Designing a minibinder against the phosphocarrier protein HPr

The surface our binder covers is a patch of helices and neighbouring loops on HPr, a phosphocarrier protein from Verrucomicrobiota. The binder has 91 residues and lays its third and fourth helices across this patch. All structures and outcomes here are computer predictions, with no laboratory measurement behind them.

The target sequence: MSENSQSENNSGFNSFTLEVSNKMGVHARPAAMIVRITSRYDGEIWVTKEDERINAKSIMGIMMLAAAKGTQLKFETKCQHHEEFQSEMTELFTSKFQDE

The starting binder: QSVEFIIFKLLKHLSDETAEKVKDIYREIIKNVKHPEEKKRILKIFIELVEDLAETKDKEWALEILERFPEDLKVYIEHIKEREEEEEENQ

A model of the two together, with the target as the first chain:
Amino acid sequence: MSENSQSENNSGFNSFTLEVSNKMGVHARPAAMIVRITSRYDGEIWVTKEDERINAKSIMGIMMLAAAKGTQLKFETKCQHHEEFQSEMTELFTSKFQDE
Amino acid sequence: QSVEFIIFKLLKHLSDETAEKVKDIYREIIKNVKHPEEKKRILKIFIELVEDLAETKDKEWALEILERFPEDLKVYIEHIKEREEEEEENQ
């Protein structure tokens, strides 16, 4: 019996920042991979580039950020399983959106 | 060359089903996004998507985007409509 209650009664956002490292940046294919992940989590997920904050579940929103290589993206989550979400997004970004 | 012409040329590389979805979304953008600068931004990202659909070996990810695009567009259009009504009332 762990202190798992945080996920159900989360009163604040959890945040983390990832860097875009693939050559072409966050264009259509990377955006699809991001939304494929964000869509599996219930709750709020936001992403910010500089001062532009958008819903991370919106494919149009992510593509409109036009985040180039080197861009820092801050994710803010208010959802259950936020640690799993962070792990999946970190893996996606470090794999350069599976650019092999 | 016009956006319409660019999209029309790309349709030749798509399946009939995908091409019809692309045409439907294009028509929705043209019909319902009235602000010129917003329309231009949306059309730019939409053309990029259609280019990827035409080029990529793994069309499954692009088809997922195509499936989500109409709902995102609908929400965006409704937001624009609400903003325009507020501006008219606050004139």
């Amino acid at each position: 019996m762990s202190e798992n209650s945080q996920s159900e009664n989360n009163s604040g956002f959890n945040s983390f920042t990832l860097e875009v490292s693939n050559k072409m940046g966050v264009h259509a294919r990377p955006a699809a991979m991001i939304v494929r992940i964000t869509s599996r989590y219930d709750g709020e997920i936001w992403v910010t580039k500089e001062d532009e904050r958008i819903n991370a579940k919106s494919i149009m929103g992510i593509m409109m950020l036009a985040a180039a290589k080197g861009t820092q993206l801050k994710f803010e989550t208010k959802c259950q399983h936020h640690e799993e979400f962070q792990s999946e997004m970190t893996e996606l970004f470090t794999s350069k959106f599976q650019d092999e | 060359q016009s956006v319409e012409f660019i999209i029309f040329k790309l349709l030749k590389h798509l399946s009939d089903e995908t091409a019809e979805k692309v045409k439907d979304i294009y028509r929705e953008i043209i019909k319902n996004v009235k602000h010129p600068e917003e329309k231009k931004r949306i059309l730019k990202i939409f053309i990029e998507l259609v280019e990827d659909l035409a080029e990529t070996k793994d069309k499954e990810w692009a088809l997922e985007i195509l499936e989500r695009f109409p709902e995102d567009l609908k929400v965006y259009i409704e937001h624009i409509k609400e903003r325009e009504e507020e501006e008219e009332e606050n004139q």

Every mutation is in the binder, and each variant is built on the running best and compared with it.

Should we expect Tyr26Leu with Arg68Ser to boost binding? Tyr26, in the second helix, has no steady hold on HPr, while Arg68, in the fourth, leans on the target's Val35 and hydrogen bonds to its Ser39. No, expect a steep decline. The variant cannot be placed reliably on the target. Losing Arg68's contacts may matter, or Tyr26 may support the binder's fold.

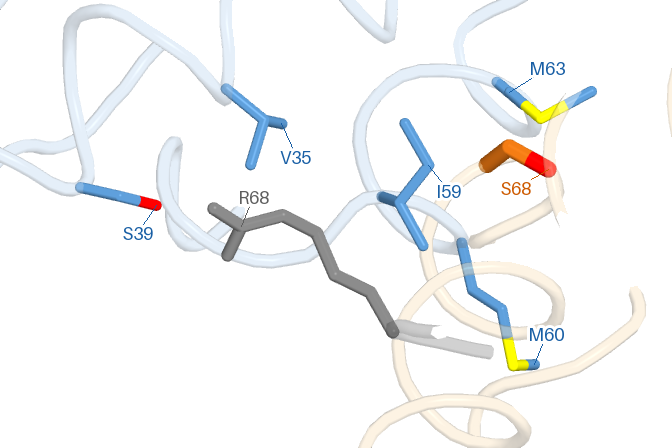
Arg68Ser, laid onto the earlier pose near target Val35 and Ser39, with the old side chain gray, the new one orange and target residues blue. Dashes in these pictures mark polar contacts in a single prediction; the description keeps to bonds found in a majority of the models.

True or false: Glu48Asp with Asp52Phe changes binding very little? In the third helix, Glu48 makes no lasting contact and Asp52 only grazes the target's Ala28 and Arg29. False; predicted binding improves greatly, and this becomes the running best. Asp48 hydrogen bonds to the backbone of target Ala28 and nestles against that residue and Met63. Phe52 covers the target's Ala28, Arg29 and Ala32. The ring probably buries exposed nonpolar surface, though the mutations share the credit.

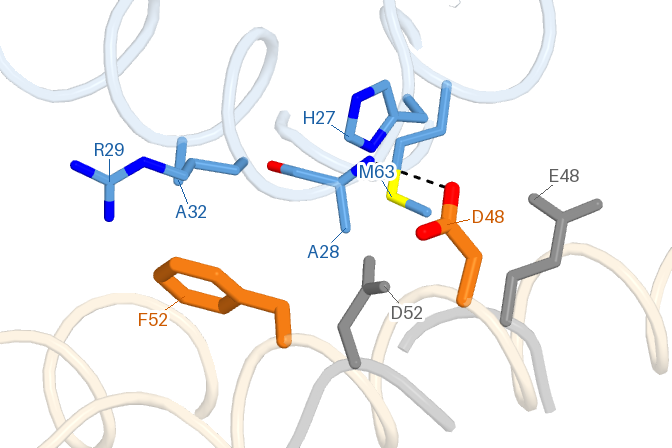
Glu48Asp and Asp52Phe beside target Ala28, Arg29, Ala32 and Met63.

Is binding gained or reduced with Phe52Tyr and Phe69Leu? Phe52 covers that alanine patch, and Phe69, in the fourth helix, rests on the target's Ile59 and Met60. Neither; the prediction is about the same, so we keep the running best. Tyr52 meets the same residues, and Leu69 keeps only target Met60. Both seem to preserve enough hydrophobic contact.

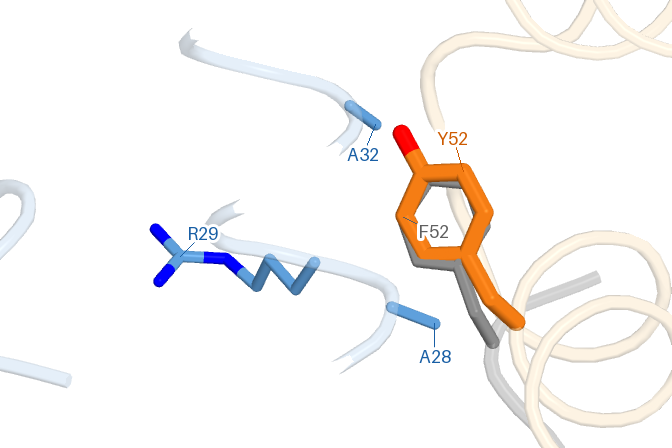
Phe52Tyr against target Ala28, Arg29 and Ala32.

Could Ile45Val with Phe52Gln be a favourable change? Ile45, in the third helix, sits against the target's Met63 and Met64, and Phe52 lies over its Ala28, Arg29 and Ala32. No, it is predicted to be very unfavourable. Val45 keeps both methionines, but Gln52 hardly reaches target Ala28. That makes the missing ring the likelier cause.

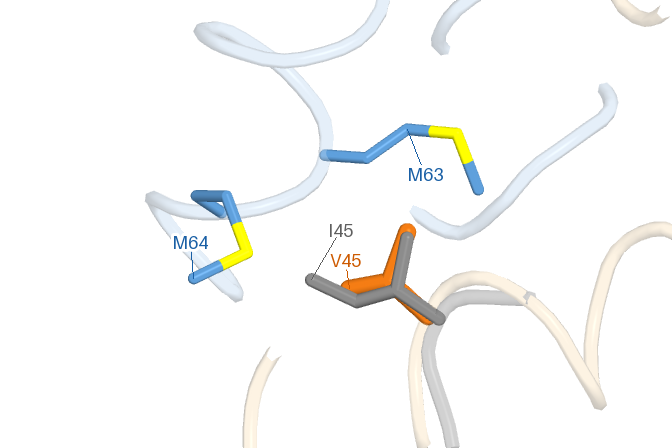
Ile45Val next to target Met63 and Met64.

What do Phe52Ile and Tyr76His do to the strength of the complex? Phe52 spans the alanine patch, and Tyr76, in the fourth helix, touches the target's Met60 and Met64. They weaken it in the model. His76 keeps both partners, but Ile52 misses target Ala32, and the binder's Asp48 loses its contacts. A branched side chain may cover this patch less well than a flat ring.

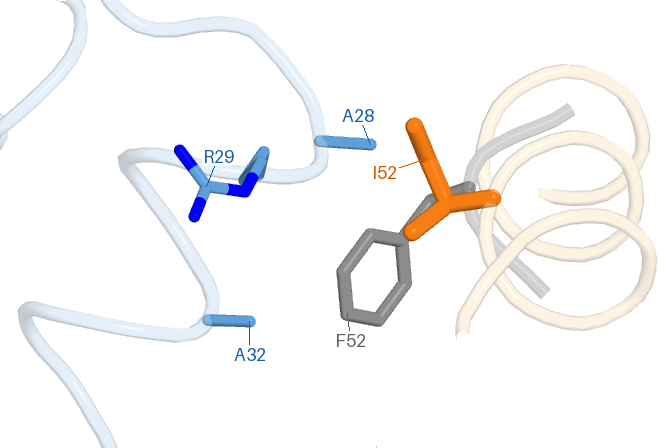
Phe52Ile near target Ala28, Arg29 and Ala32.

If Phe52Trp and Trp61Val were the only differences, would binding remain the same? Phe52 covers the alanine patch, while Trp61, in the fourth helix, lies along the target's Ala32, Met33 and Arg36. No, it is predicted to decrease. Trp52 retains the old contacts, but Val61 reaches only target Arg36, which suggests valine is too small here.

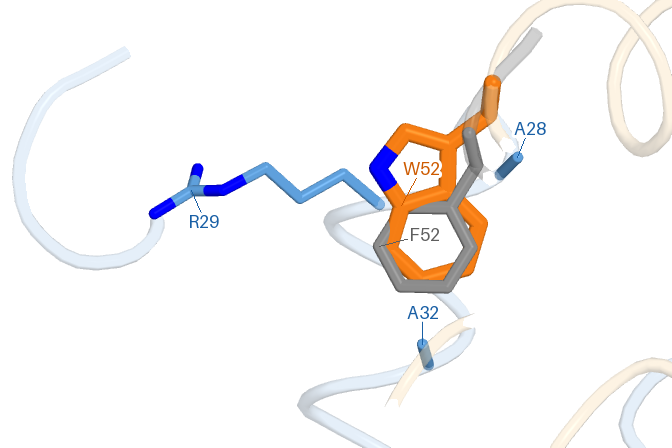
Phe52Trp over target Ala28, Arg29 and Ala32.

Should we expect a boost from Trp61Arg with Phe69Tyr? Trp61 meets the target's Ala32, Met33 and Arg36, and Phe69 its Ile59 and Met60. No, expect a large decline. Tyr69 keeps its partners, whereas Arg61 gives up the packing and brings a positive charge close to target Arg36. Repulsion probably adds to the cost of losing the ring.

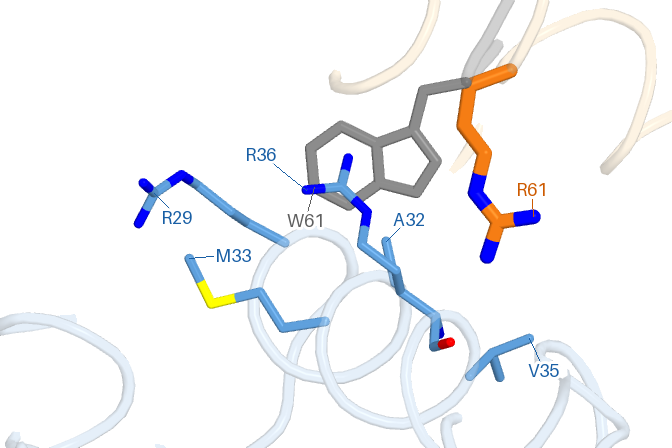
Trp61Arg near target Ala32, Met33 and Arg36.

True or false: Phe69Leu with Asp72Asn makes little difference? Phe69 touches the target's Ile59 and Met60, and Asp72, also in the fourth helix, hydrogen bonds to its Ser58 and contacts Met60. True, as modelled, and the running best stays. Leu69 holds target Met60, while Asn72 rests against Ser58 and Met60 without the hydrogen bond. Neither this ring nor this charge appears essential.

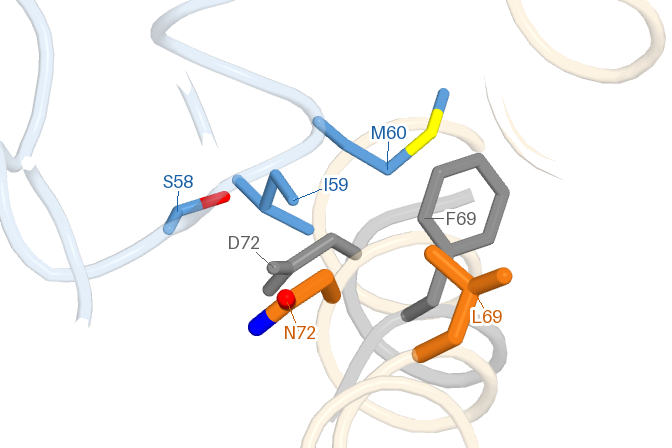
Asp72Asn and Phe69Leu beside target Ser58, Ile59 and Met60.

Is binding gained or reduced with Phe52Glu and Tyr76Phe? Phe52 sits on the target's Ala28, Arg29 and Ala32, and Tyr76 on its Met60 and Met64. Reduced, the model predicts. Phe76 keeps both methionines. Glu52 forms a salt bridge with target Arg29 but lets go of Ala32, and the binder's Asp48 loses its grip. The charge pair seems a poor exchange for the ring.

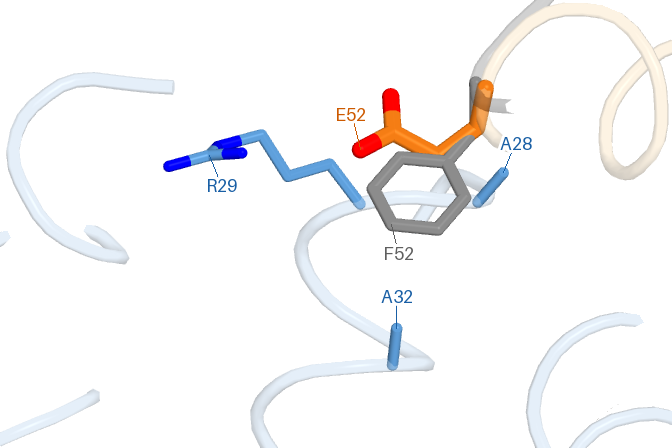
Phe52Glu beside target Ala28, Arg29 and Ala32.

Would Phe52Gln with Leu73Trp be favourable? Phe52 covers the alanine patch, and Leu73, in the fourth helix, touches the target's Met60. No, the prediction is strongly unfavourable. Trp73 finds no new partner, Gln52 keeps only target Ala28, and the binder's Asp48 loses its hydrogen bond. Glutamine, common to both variants that fared so poorly after changing position 52, is again the suspect.

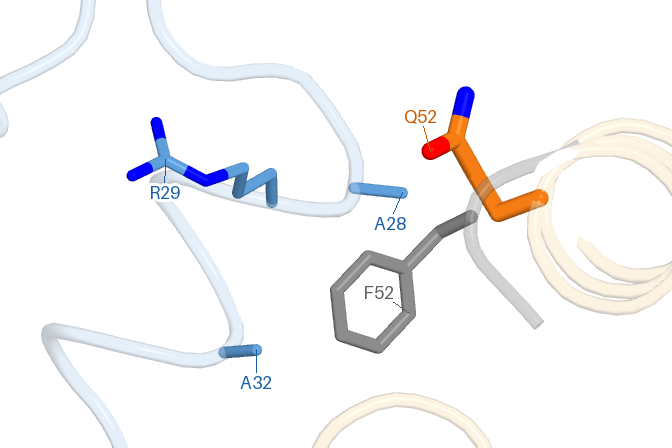
Phe52Gln near target Ala28, Arg29 and Ala32.

What do Asp48Ser and Trp61Tyr do to the complex? Asp48 bonds to the backbone of target Ala28 and touches Met63, while Trp61 spans the target's Ala32, Met33 and Arg36. They are predicted to weaken it. Ser48 makes only glancing contact. Tyr61 adds hydrogen bonds to the target backbone at Ala32 and Arg36 but misses Met33. Either loss could be responsible.

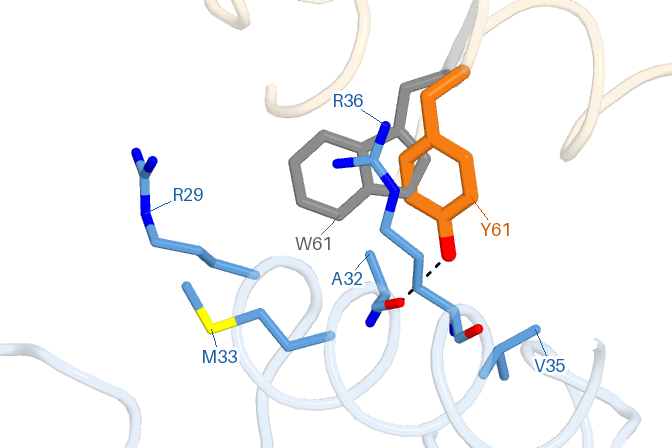
Trp61Tyr alongside target Ala32, Met33 and Arg36.

With only Ile45Val and Asp72Gln changed, would binding remain the same? Ile45 contacts the target's Met63 and Met64, and Asp72 bonds to its Ser58 and touches Met60. No, it is predicted to increase, and this becomes the running best. Val45 keeps both methionines, and the binder's Leu49 now meets target Met63. Gln72 lies against the target's Ser58 and hydrogen bonds to the backbone of Ile59 and Met60, as Asp72 did in the starting design. Its extra length may restore those bonds, though neither mutation is tested alone.

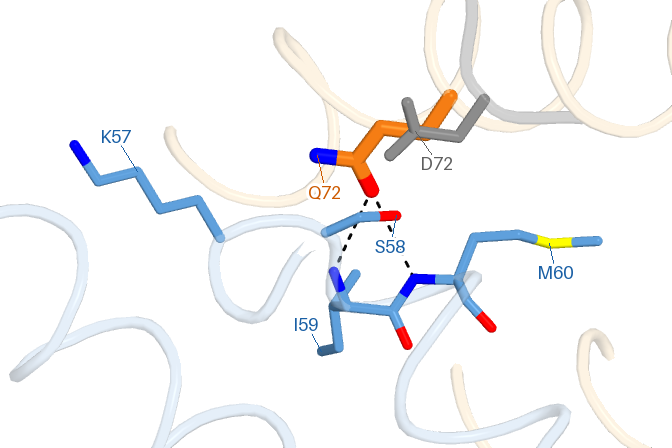
Asp72Gln beside target Ser58, Ile59 and Met60.

Should we expect Trp61Tyr with Leu73Ala to boost binding? Trp61 rests on the target's Ala32, Met33 and Arg36, and Leu73 on its Met60. No, expect a sharp decline. Tyr61 bonds to the backbone of target Ala32 but again misses Met33, Ala73 only brushes target Met60, and the binder's Gln72 loses its bond to target Ile59. Shrinking both side chains probably loosens the fourth helix's hold.

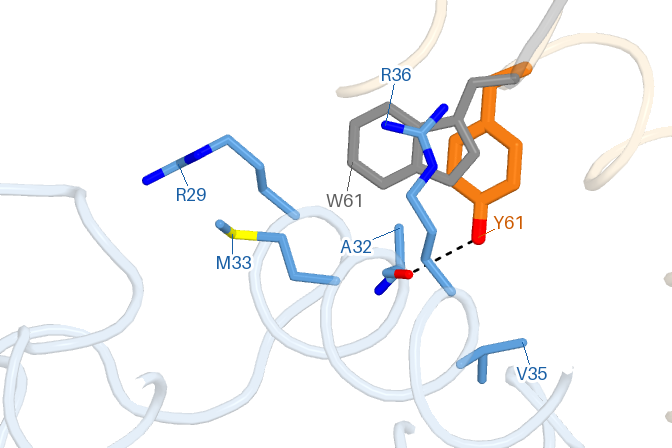
Trp61Tyr near target Ala32, Met33 and Arg36.

True or false: Asp48Tyr with Trp61Asp changes little? Asp48 grips the target's Ala28 and Met63, and Trp61 covers its Ala32, Met33 and Arg36. False; modelled binding deteriorates badly. Tyr48 loses the backbone bond and scarcely meets either partner. Asp61 trades its packing for a salt bridge with target Arg36, which apparently cannot offset these losses.

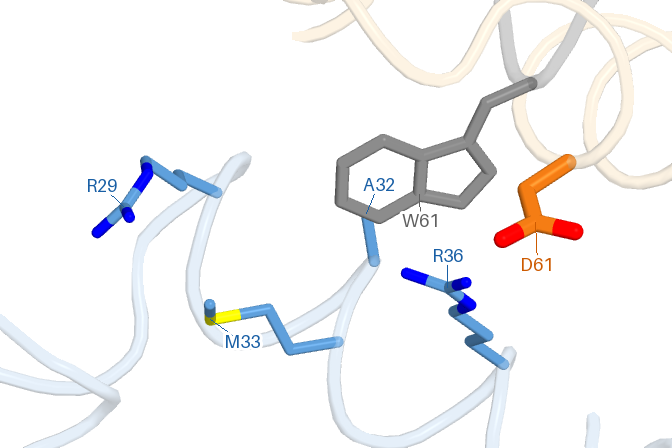
Trp61Asp facing target Ala32, Met33 and Arg36.

Is binding gained or reduced with Val45Ile and Phe52Asn? Val45 touches the target's Met63 and Met64, and Phe52 its Ala28, Arg29 and Ala32. Greatly reduced, by prediction. Ile45 adds contact with target Met60, but Asn52 only skims target Ala28. Since isoleucine served in an earlier running best, the small polar residue is the likelier problem.

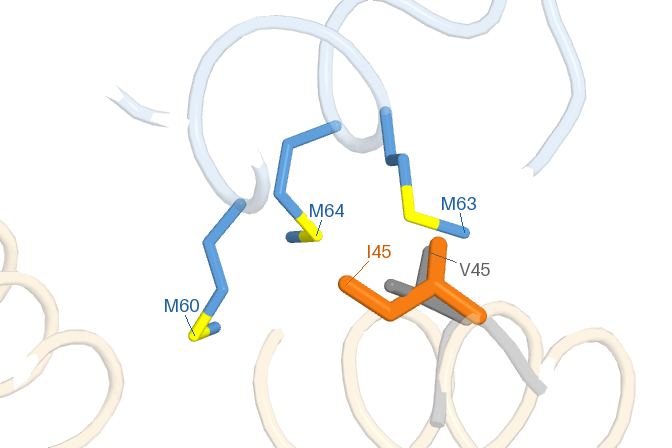
Val45Ile among target Met60, Met63 and Met64.

Might Arg68Lys with Tyr76Trp be favourable? By now Arg68 has no steady target contact, while Tyr76 lies on the target's Met60 and Met64. The prediction is neutral, so the running best stands. Lys68 grazes target Ser39, and Trp76 extends to the target's Ile54 and Gly61 while keeping both methionines. The contacts do not explain why this wider reach brings no gain.

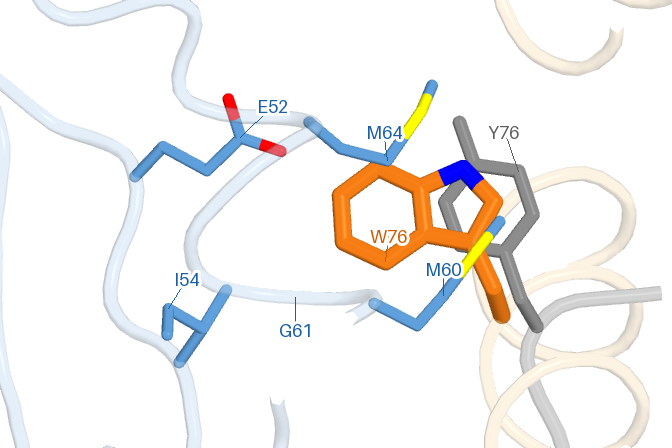
Tyr76Trp against target Ile54, Met60, Gly61 and Met64.

What do Ile42Arg and Leu49Phe do to the strength of the complex? In the third helix, Ile42 contacts the target's Met60 and Leu49 its Met63. They weaken it, according to the model. Arg42 makes only faint contact with target Met60 and Met64, Phe49 switches to target Ile59, and the binder's Gln72 trades its bond to the target backbone at Met60 for one at Lys57. Charge may suit the methionines poorly, or the larger ring may disturb the fit.

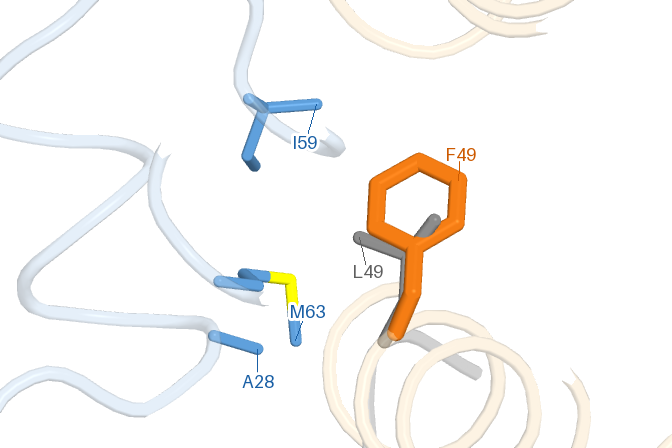
Leu49Phe near target Ala28, Ile59 and Met63.

The best design overall carries Ile45Val, Glu48Asp, Asp52Phe and Asp72Gln. It is predicted to bind far better than the start, with a confidently modelled interface.

Its sequence: QSVEFIIFKLLKHLSDETAEKVKDIYREIIKNVKHPEEKKRILKVFIDLVEFLAETKDKEWALEILERFPEQLKVYIEHIKEREEEEEENQ

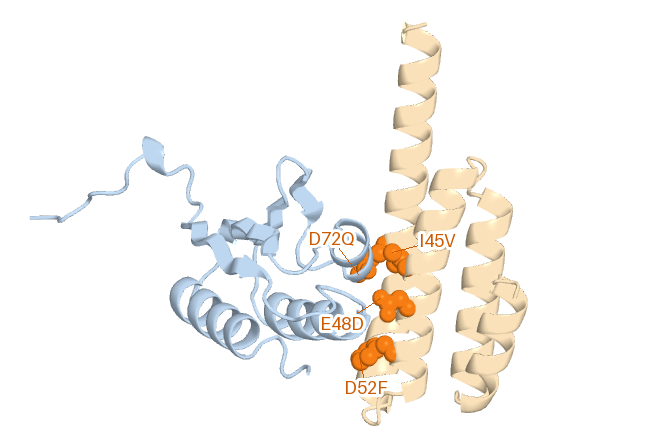
The final complex, with the target pale blue, the binder pale orange and the side chains that differ from the start as orange spheres.

So what does this target want? The predictions favour broad aromatic cover on its helix running through Ala28 and Arg36: Phe or Tyr at binder position 52, and Trp at 61. They favour hydrophobic side chains at binder positions 42, 45, 49, 69, 73 and 76 around the target's Ile59, Met60, Met63 and Met64, with Leu tolerated at 69 and Trp at 76. The preferred polar anchors are the binder's Asp48 and Gln72, both bonding to target backbone.

Because mutations came in pairs, these preferences are inferences. Still, the predictions argue against Gln, Asn, Glu or Ile at 52, against replacing Trp61 or Asp48, and against giving up a ring for a salt bridge to either of the target's arginines, Arg29 and Arg36.